# Minibinder interface with a bacterial nucleotidyltransferase domain-containing protein

The target is a nucleotidyltransferase domain-containing protein from bacteria.

Target sequence: MPELQVEPKDLRIIQRILRTLVPGMEVWAFGSRVHGENLKPFSDLDLVVISPVPLPCLQMLDLKEAFTESDLPFKVDLLDWSTLGESFRKKIAQSYLVVQLS

Starting minibinder sequence: SAENERMTEAIAGHVRRLIPHLEAGYGDDAAALIAQGRRLLEQAKRVRTPPEILAFALDVMAYLDDGQRFRVPMDRLRQ

Co-folded model of the target and the binder:
């Protein structure tokens, strides 16, 4: 199975932020760091929180602040599953890795 | 309402916390983003209604996303 293409130190930062701010929620990675196509060292990390309802805006802001203040060497593009269109959901579901289990 | 004011201030707090980080670590390189943050804090003074609060929150989310460009150089500057 493919591995998430981030350095172990960066994975620990990502996991700590998610565990702290969205405890018990499933989170997927998708995009170039999952399938490897056109991957660059500075490529964004695409994450989606698998939420049954829209995340409160203050919770999403806390997540974005944590990633902005982190030492990650790339941007994190953080999405809320419940707000995505069906076509995009199907595309994500074709190729993803679980970063946090519910 | 008091709830609307509390929410607006919580959202604005994210901008208030990022500006000094940018000023301390990035100075002239982040000048445009610092100025944008200051404009967002002025905008917060005029936010009144729930639709305006949502629009402001979305603007602050974009601002925080843009701030990610500057989160690494602090370690490089310490070398």
């Amino acid at each position: 199975m493919p591995e998430l293409q981030v350095e172990p130190k960066d994975l620990r930062i990502i996991q700590r932020i998610l565990r702290t701010l969205v405890p018990g929620m499933e989170v997927w990675a998708f995009g170039s760091r999952v399938h490897g196509e056109n991957l660059k060292p500075f490529s964004d990390l695409d994450l989606v929180v698998i939420s049954p309802v829209p995340l409160p805006c203050l919770q999403m802001l806390d997540l974005k602040e944590a990633f902005t203040e982190s030492d990650l060497p790339f941007k994190v593009d953080l999405l809320d599953w419940s707000t995505l269109g069906e076509s995009f959901r199907k595309k994500i579901a074709q190729s993803y890795l679980v970063v946090q289990l519910s | 309402s008091a709830e609307n004011e509390r929410m607006t201030e919580a959202i604005a707090g994210h901008v208030r916390r990022l500006i000094p980080h940018l000023e301390a670590g990035y100075g002239d390189d982040a000048a445009a983003l610092i100025a944008q943050g200051r404009r967002l804090l002025e905008q917060a003074k005029r936010v009144r209604t729930p639709p305006e609060i949502l629009a402001f929150a979305l603007d602050v989310m974009a601002y925080l996303d843009d701030g990610q460009r500057f989160r690494v150089p602090m370690d490089r500057l310490r070398q």

All structures and binding effects described here are computed predictions, and none has been measured.

## Binder helices 1 and 3 along the target helix

The first variant combines p.Leu18Ala, p.Ala57Pro and p.Asp65Ser. In the parent sequence, binder Leu18 (helix 1) rests on target Thr68, while on helix 3 Ala57 grazes target Cys57 and Leu61, and Asp65 forms a salt bridge with target Lys64. The variant shows much poorer predicted binding and has no reliable placement on the target. Lost packing, lost charge and a helix-disrupting proline could each contribute.

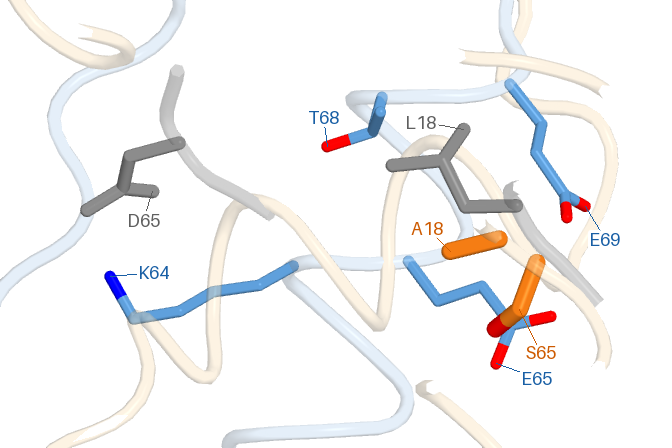
The mutations p.Asp65Ser and p.Leu18Ala laid onto the parent pose near target Lys64, Glu65, Thr68 and Glu69, with old side chains gray, new ones orange and target residues blue. In every panel, a dashed line is a polar contact in that particular model; a bond that most other predictions lack is treated as absent in the text.

The mutations p.Ala57Glu, p.Leu64Val and p.Asp65Phe all fall on helix 3. Ala57 and Asp65 make the contacts just described, and binder Leu64 lies against target Lys64 and Glu65, with a backbone hydrogen bond to Thr68. The predicted effect on binding is roughly null, so the parent sequence stays. The binder, however, adopts a different pose: Glu57 pairs with target Arg19, Val64 brushes target Leu101, and Phe65 settles among target Leu4, Leu11, Leu97, Val98 and Val99. The result therefore says little about whether the original site tolerates these side chains.

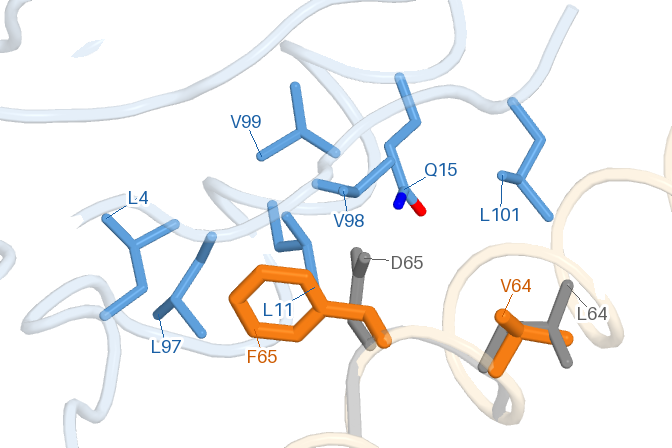
The mutations p.Asp65Phe and p.Leu64Val, with the old binder laid onto the new pose near target Leu4, Leu11, Leu97, Val98, Val99 and Leu101.

Another variant carries p.Arg17Ser, p.Met61Tyr and p.Val72Tyr. Binder Arg17 forms a salt bridge with target Glu65, Met61 nestles among target Cys57, Met60, Leu61 and Lys64, and Val72 touches target Pro73. When these mutations are introduced, the modelled complex is weaker, and its arrangement is uncertain. Serine cannot keep the salt bridge, and a rigid ring may fit poorly where flexible methionine sits.

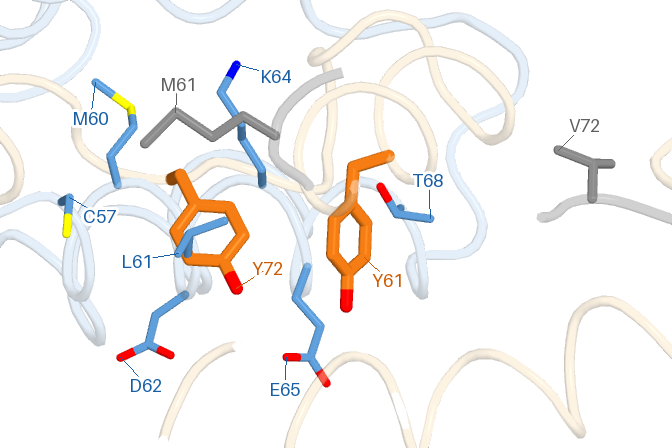
The mutations p.Met61Tyr and p.Val72Tyr laid onto the parent pose near target Cys57, Met60, Leu61 and Lys64.

The pair p.Arg17Tyr and p.Asp75Ser replaces the same partner of target Glu65, along with a helix 3 aspartate that has no stable contact. As far as predicted binding goes, the pair is strongly detrimental, and no dependable pose emerges. Loss of the Arg17 charge is a plausible cause, shared with the previous variant, though binder Asp75 could matter indirectly.

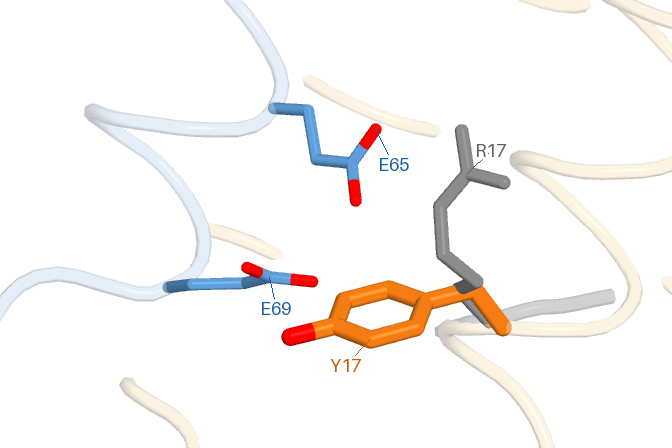
The mutation p.Arg17Tyr laid onto the parent pose beside target Glu65 and Glu69.

Next come p.Leu18Arg, p.Val60Met and p.Arg71Gln. Binder Leu18 touches target Thr68, Val60 touches target Leu61, and Arg71 on helix 3 lies against target Thr68 and Leu72 while hydrogen bonding to the backbone of Leu72 and Phe74. The computed result is a large loss relative to the parent sequence, with no trustworthy pose. Glutamine may be too short to reach that backbone, but the other two mutations also alter packing residues.

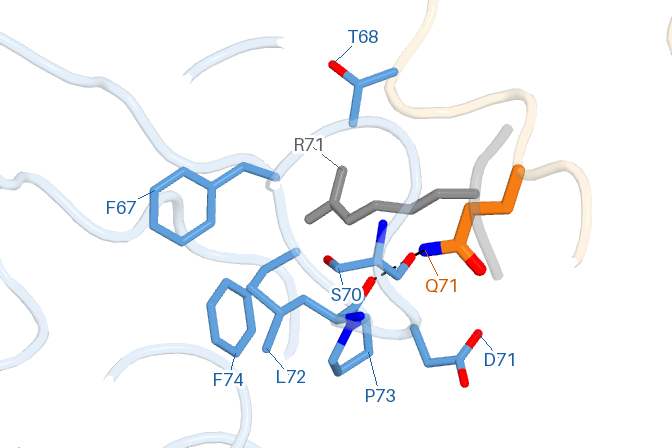
The mutation p.Arg71Gln near target Thr68, Leu72, Pro73 and Phe74.

## The end of the target helix and the following loop

The mutations p.Gly25Arg and p.Gly67Ala replace two helical glycines. Binder Gly25 on helix 1 has no steady contact, and Gly67 on helix 3 only skims target Thr68. Predicted binding is judged far better, and this variant becomes the parent sequence.

Arg25 forms a salt bridge with target Asp71 and a hydrogen bond to the backbone of target Glu69, while Ala67 still only skims Thr68. Elsewhere, binder Leu18 gains packing on target Glu69, Asp65 gains a salt bridge with target Lys75, and Arg69 comes near that same positive lysine. Binder His14 loses its packing on target Glu65. The added charge pair may help, as may stiffer helices without the glycines, and the two effects cannot be separated.

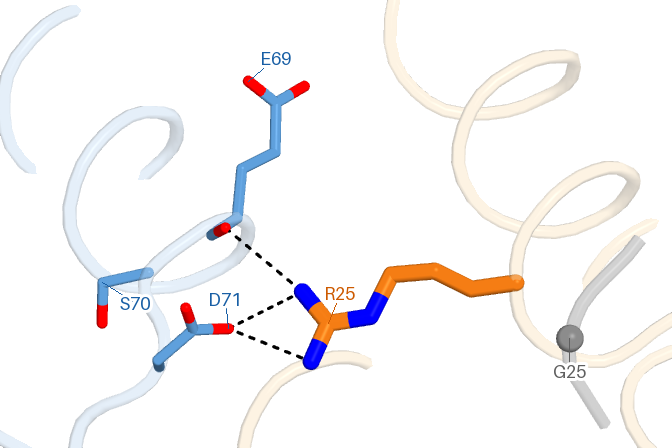
The mutation p.Gly25Arg beside target Glu69, Ser70 and Asp71.

On this background, p.Ala67Leu and p.Arg71Met change the alanine beside target Thr68 and an arginine that now hydrogen bonds to the backbone of target Phe67, Thr68, Ser70 and Leu72. The variant shows much poorer predicted binding and cannot be placed with confidence. Arginine can donate hydrogen bonds to the carbonyls exposed at the end of a helix, which methionine cannot do. Leucine may also crowd Thr68.

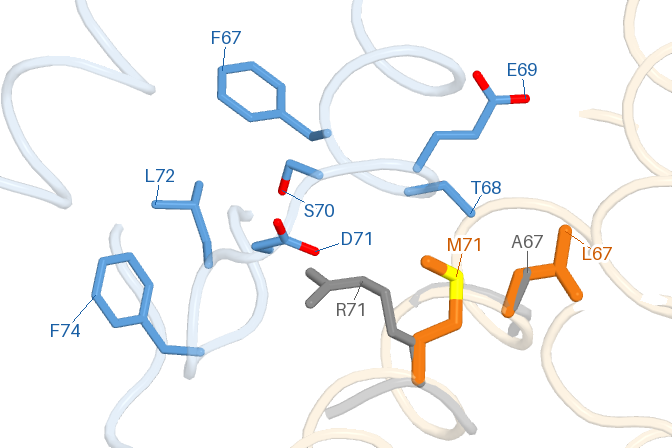
The mutations p.Arg71Met and p.Ala67Leu laid onto the parent pose near target Phe67, Thr68, Ser70 and Leu72.

The set p.Arg25Leu, p.Arg69Tyr and p.Arg71Gln replaces three binder arginines. Arg25 engages target Glu69 and Asp71, Arg69 lies against target Lys75, and Arg71 holds the target backbone. The predicted effect on binding is strongly unfavorable. Leu25 makes no lasting contact, Tyr69 still rests on Lys75, and Gln71 only brushes target Thr68 and Ser70. On helix 1, His14 gains contacts, but Met7, Arg17 and Leu18 lose packing. Any relief of repulsion near Lys75 appears to be outweighed by the lost polar contacts.

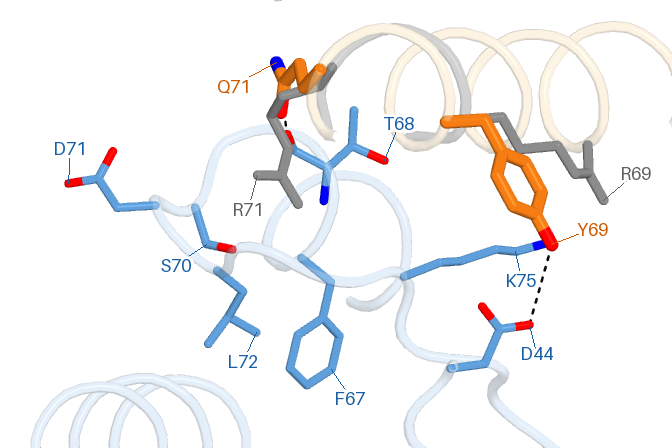
The mutations p.Arg71Gln and p.Arg69Tyr near target Asp44, Thr68, Ser70 and Lys75.

The pair p.Arg71Glu and p.Arg76Tyr alters the backbone-binding arginine and binder Arg76, which lightly touches target Phe42 from helix 3. When they are introduced, the modelled complex is far weaker, with no well-defined pose. Glutamate probably suits position 71 badly, because it brings negative charge toward carbonyl oxygens that need a donor.

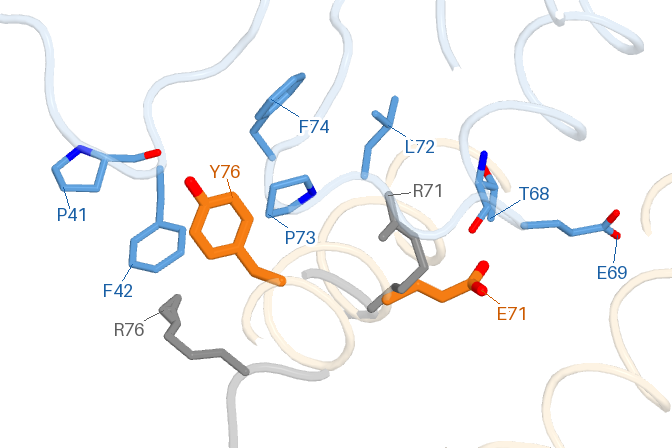
The mutations p.Arg71Glu and p.Arg76Tyr laid onto the parent pose near target Phe42, Thr68, Leu72 and Phe74.

Another variant has p.Ile11Val, p.Leu18Val and p.Arg76Leu. Binder Ile11 contacts target Leu61, Leu18 covers target Thr68 and Glu69, and Arg76 grazes target Phe42. For predicted binding, the combination is detrimental. Val11 keeps the Leu61 contact and Leu76 packs against Phe42, but Val18 touches target Glu65 instead of leucine's partners. Binder His14 and Gln68 gain contacts, while Arg71 loses its bond to target Phe67. The shorter valines, which also favor helices less, may seat helix 1 less well.

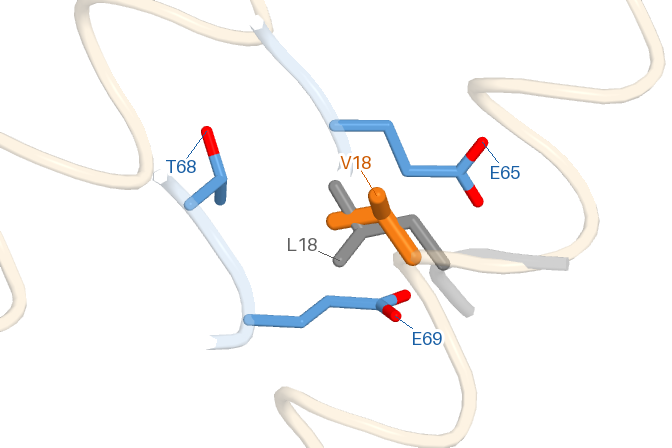
The mutation p.Leu18Val beside target Glu65, Thr68 and Glu69.

The mutations p.His14Arg, p.Asp65Val and p.Arg71Asn span both contacting helices. Binder His14 lies on target Leu61 and Asp62 and hydrogen bonds to Glu65, Asp65 pairs with target Lys64 and Lys75, and Arg71 binds the target backbone. The computed result is a large loss against the parent sequence, and the placement is unreliable. Valine cannot form salt bridges and asparagine lacks arginine's reach, either of which could mask the effect of Arg14.

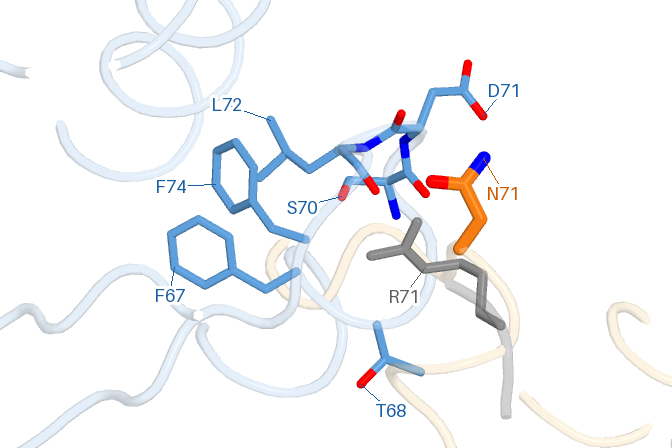
The mutation p.Arg71Asn laid onto the parent pose near target Phe67, Thr68, Ser70 and Leu72.

With p.Arg25Tyr, p.Gln68His and p.Arg71His, the two arginines facing the target loop change together with binder Gln68. That helix 3 glutamine lies against target Phe67, Thr68 and Lys75 and hydrogen bonds to the backbone of Val76. Predicted binding is judged far worse, and no convincing pose is found. Stiff, largely uncharged rings seem unlikely to reproduce the hydrogen bonds of these flexible side chains.

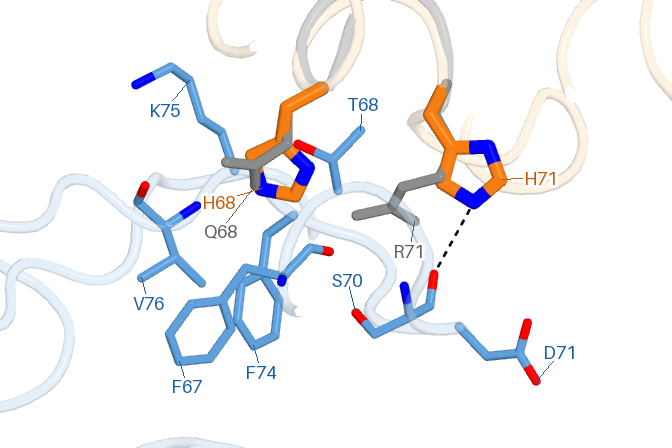
The mutations p.Gln68His and p.Arg71His near target Phe67, Thr68, Ser70, Lys75 and Val76.

The set p.Leu64His, p.Asp65Ser and p.Ala67Pro alters one turn of helix 3. Binder Leu64 rests on target Lys64 and Glu65, Asp65 pairs with the two target lysines, and Ala67 sits beside target Thr68. The variant shows much poorer predicted binding, with its position on the target unresolved. Proline may kink the helix, compounding the loss of a nonpolar side chain and a negative charge.

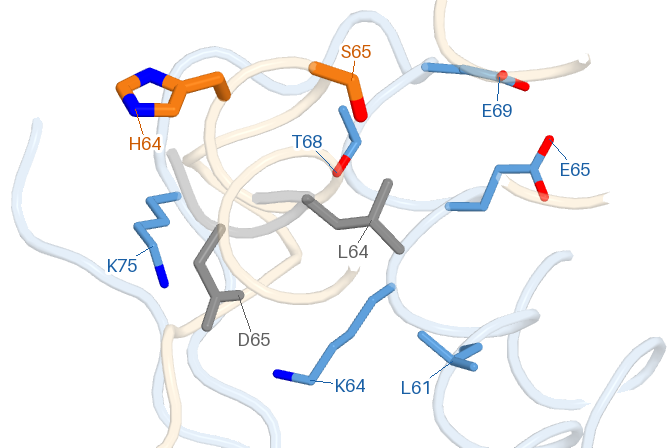
The mutations p.Leu64His and p.Asp65Ser laid onto the parent pose near target Lys64, Glu65, Thr68 and Lys75.

## Charged patches and the binder periphery

The next variant carries p.His21Arg, p.Ile34Arg and p.Met74Ile. Binder His21 on helix 1 touches target Glu69, whereas Ile34 (helix 2) and Met74 (helix 3) have no steady contact. The predicted effect on binding is favorable, and all three mutations enter the parent sequence.

Arg21 keeps the packing and adds salt bridges with target Glu65 and Glu69, while Arg34 and Ile74 remain out of contact. Binder His14 and Gln68 gain contacts, and Arg17 and Leu18 lose packing. A long, positive side chain between the glutamates is a likely reason for the gain, although it is not tested alone.

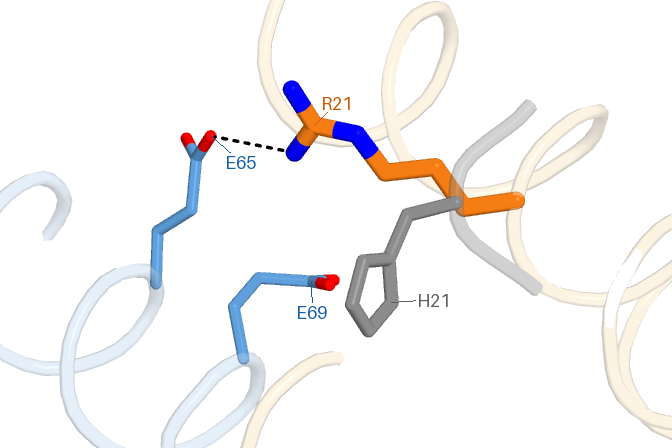
The mutation p.His21Arg beside target Glu65 and Glu69.

The pair p.Ile11Leu and p.Asp65Glu conservatively changes the binder residue on target Leu61 and the one bridging target Lys64 and Lys75. When they are introduced, the modelled complex is far weaker. Leu11 touches target Leu58 as well as Leu61. Glu65 of the binder keeps Lys75 but loses Lys64 and approaches the negative target Asp77, and binder Ala57 loses its packing on target Cys57. The longer acid may overshoot the spot that aspartate fits, though leucine could share responsibility.

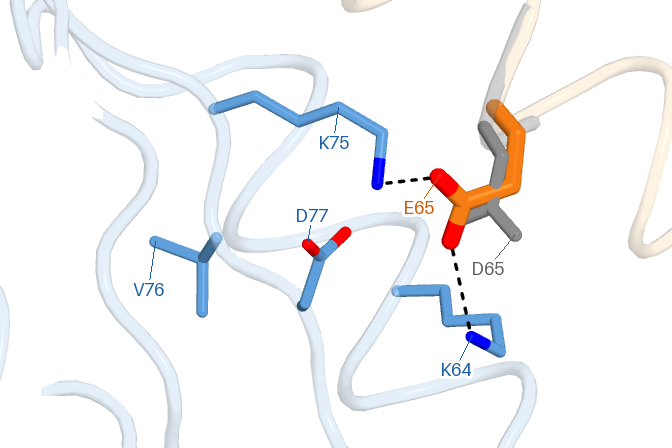
The mutation p.Asp65Glu near target Lys64, Lys75, Val76 and Asp77.

The mutations p.Thr8Ile, p.Asp29Glu and p.Pro73Arg fall on helices 1, 2 and 3 respectively, at positions without steady target contact. For predicted binding they are beneficial, and the variant becomes the parent sequence. None of the new side chains engages the target, and the only gain is packing of binder Asp65 on target Lys64. The contacts do not readily explain the result, but removing a proline might steady helix 3.

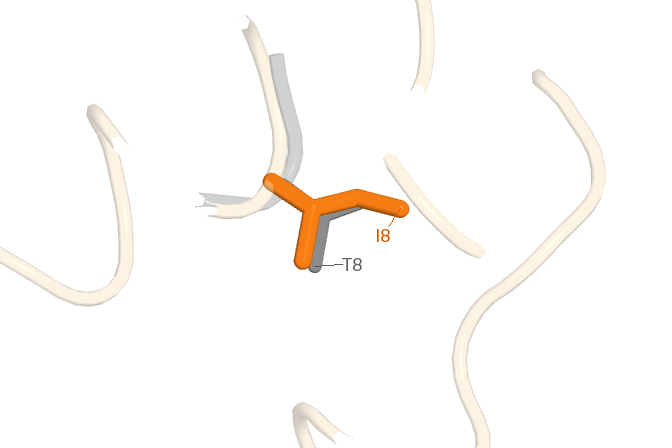
The mutation p.Thr8Ile, with no target residue close enough to be drawn.

The pair p.Leu18Gly and p.Arg21Tyr affects helix 1, where Leu18 now only grazes target Thr68 and Glu69, and Arg21 pairs with target Glu65 and Glu69. The computed result is a large loss relative to the parent sequence, without a reliable pose. Tyrosine cannot supply the salt bridges, and glycine may loosen the helix.

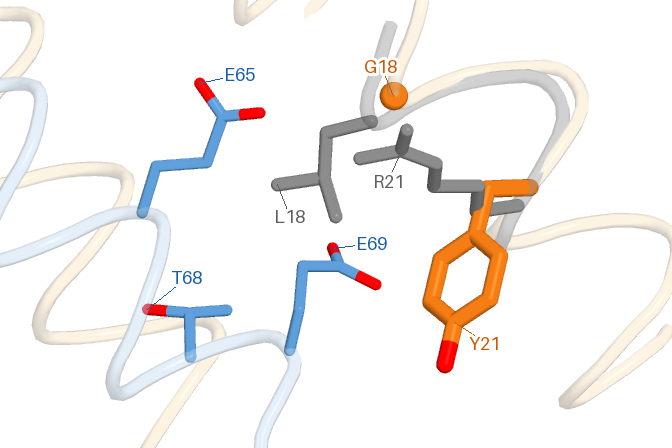
The mutations p.Arg21Tyr and p.Leu18Gly laid onto the parent pose near target Glu65, Thr68 and Glu69.

## The overall best design

The best design carries p.Thr8Ile, p.His21Arg, p.Gly25Arg, p.Asp29Glu, p.Ile34Arg, p.Gly67Ala, p.Pro73Arg and p.Met74Ile. It is predicted to bind far better than the starting design, and its interface is modelled with confidence.

Final sequence: SAENERMIEAIAGHVRRLIPRLEARYGDEAAALRAQGRRLLEQAKRVRTPPEILAFALDVMAYLDDAQRFRVRIDRLRQ

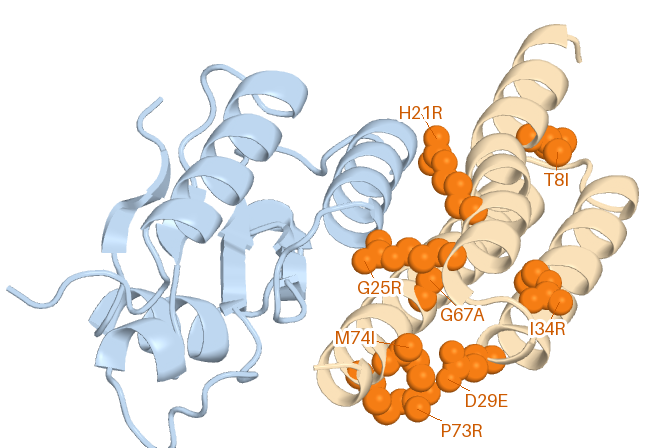
The whole final complex, with the target pale blue, the binder pale orange and side chains that differ from the start as orange spheres.

## What the target wants from a binder

The predictions favor nonpolar side chains over target Cys57, Leu58, Met60 and Leu61, supplied by binder Met7, Ala10, Ile11, Ala57, Val60 and Met61. Binder Leu64 and Val72 extend the packing along the target helix and loop. Acidic target Glu65 and Glu69 suit positive charges and hydrogen bond donors, supplied by His14, Arg17 and Arg21. Arg25 accompanies the largest gain, although its contacts do not persist in the final model.

On helix 3, the predictions favor a short acid at position 65 between target Lys64 and Lys75, glutamine at 68 for the backbone of target Val76, and arginine at 71 for the backbone at the end of the target helix. In the final model, binder Arg69 also pairs with target Asp44 and Asp77, and Arg76 rests on target Phe42.

The predictions argue against replacing binder Arg71, Arg17 or Leu18, lengthening or neutralizing Asp65 at this site, and putting proline or glycine into the contacting helices. Because every variant combines mutations, these preferences are inferences from recurring patterns and modelled contacts.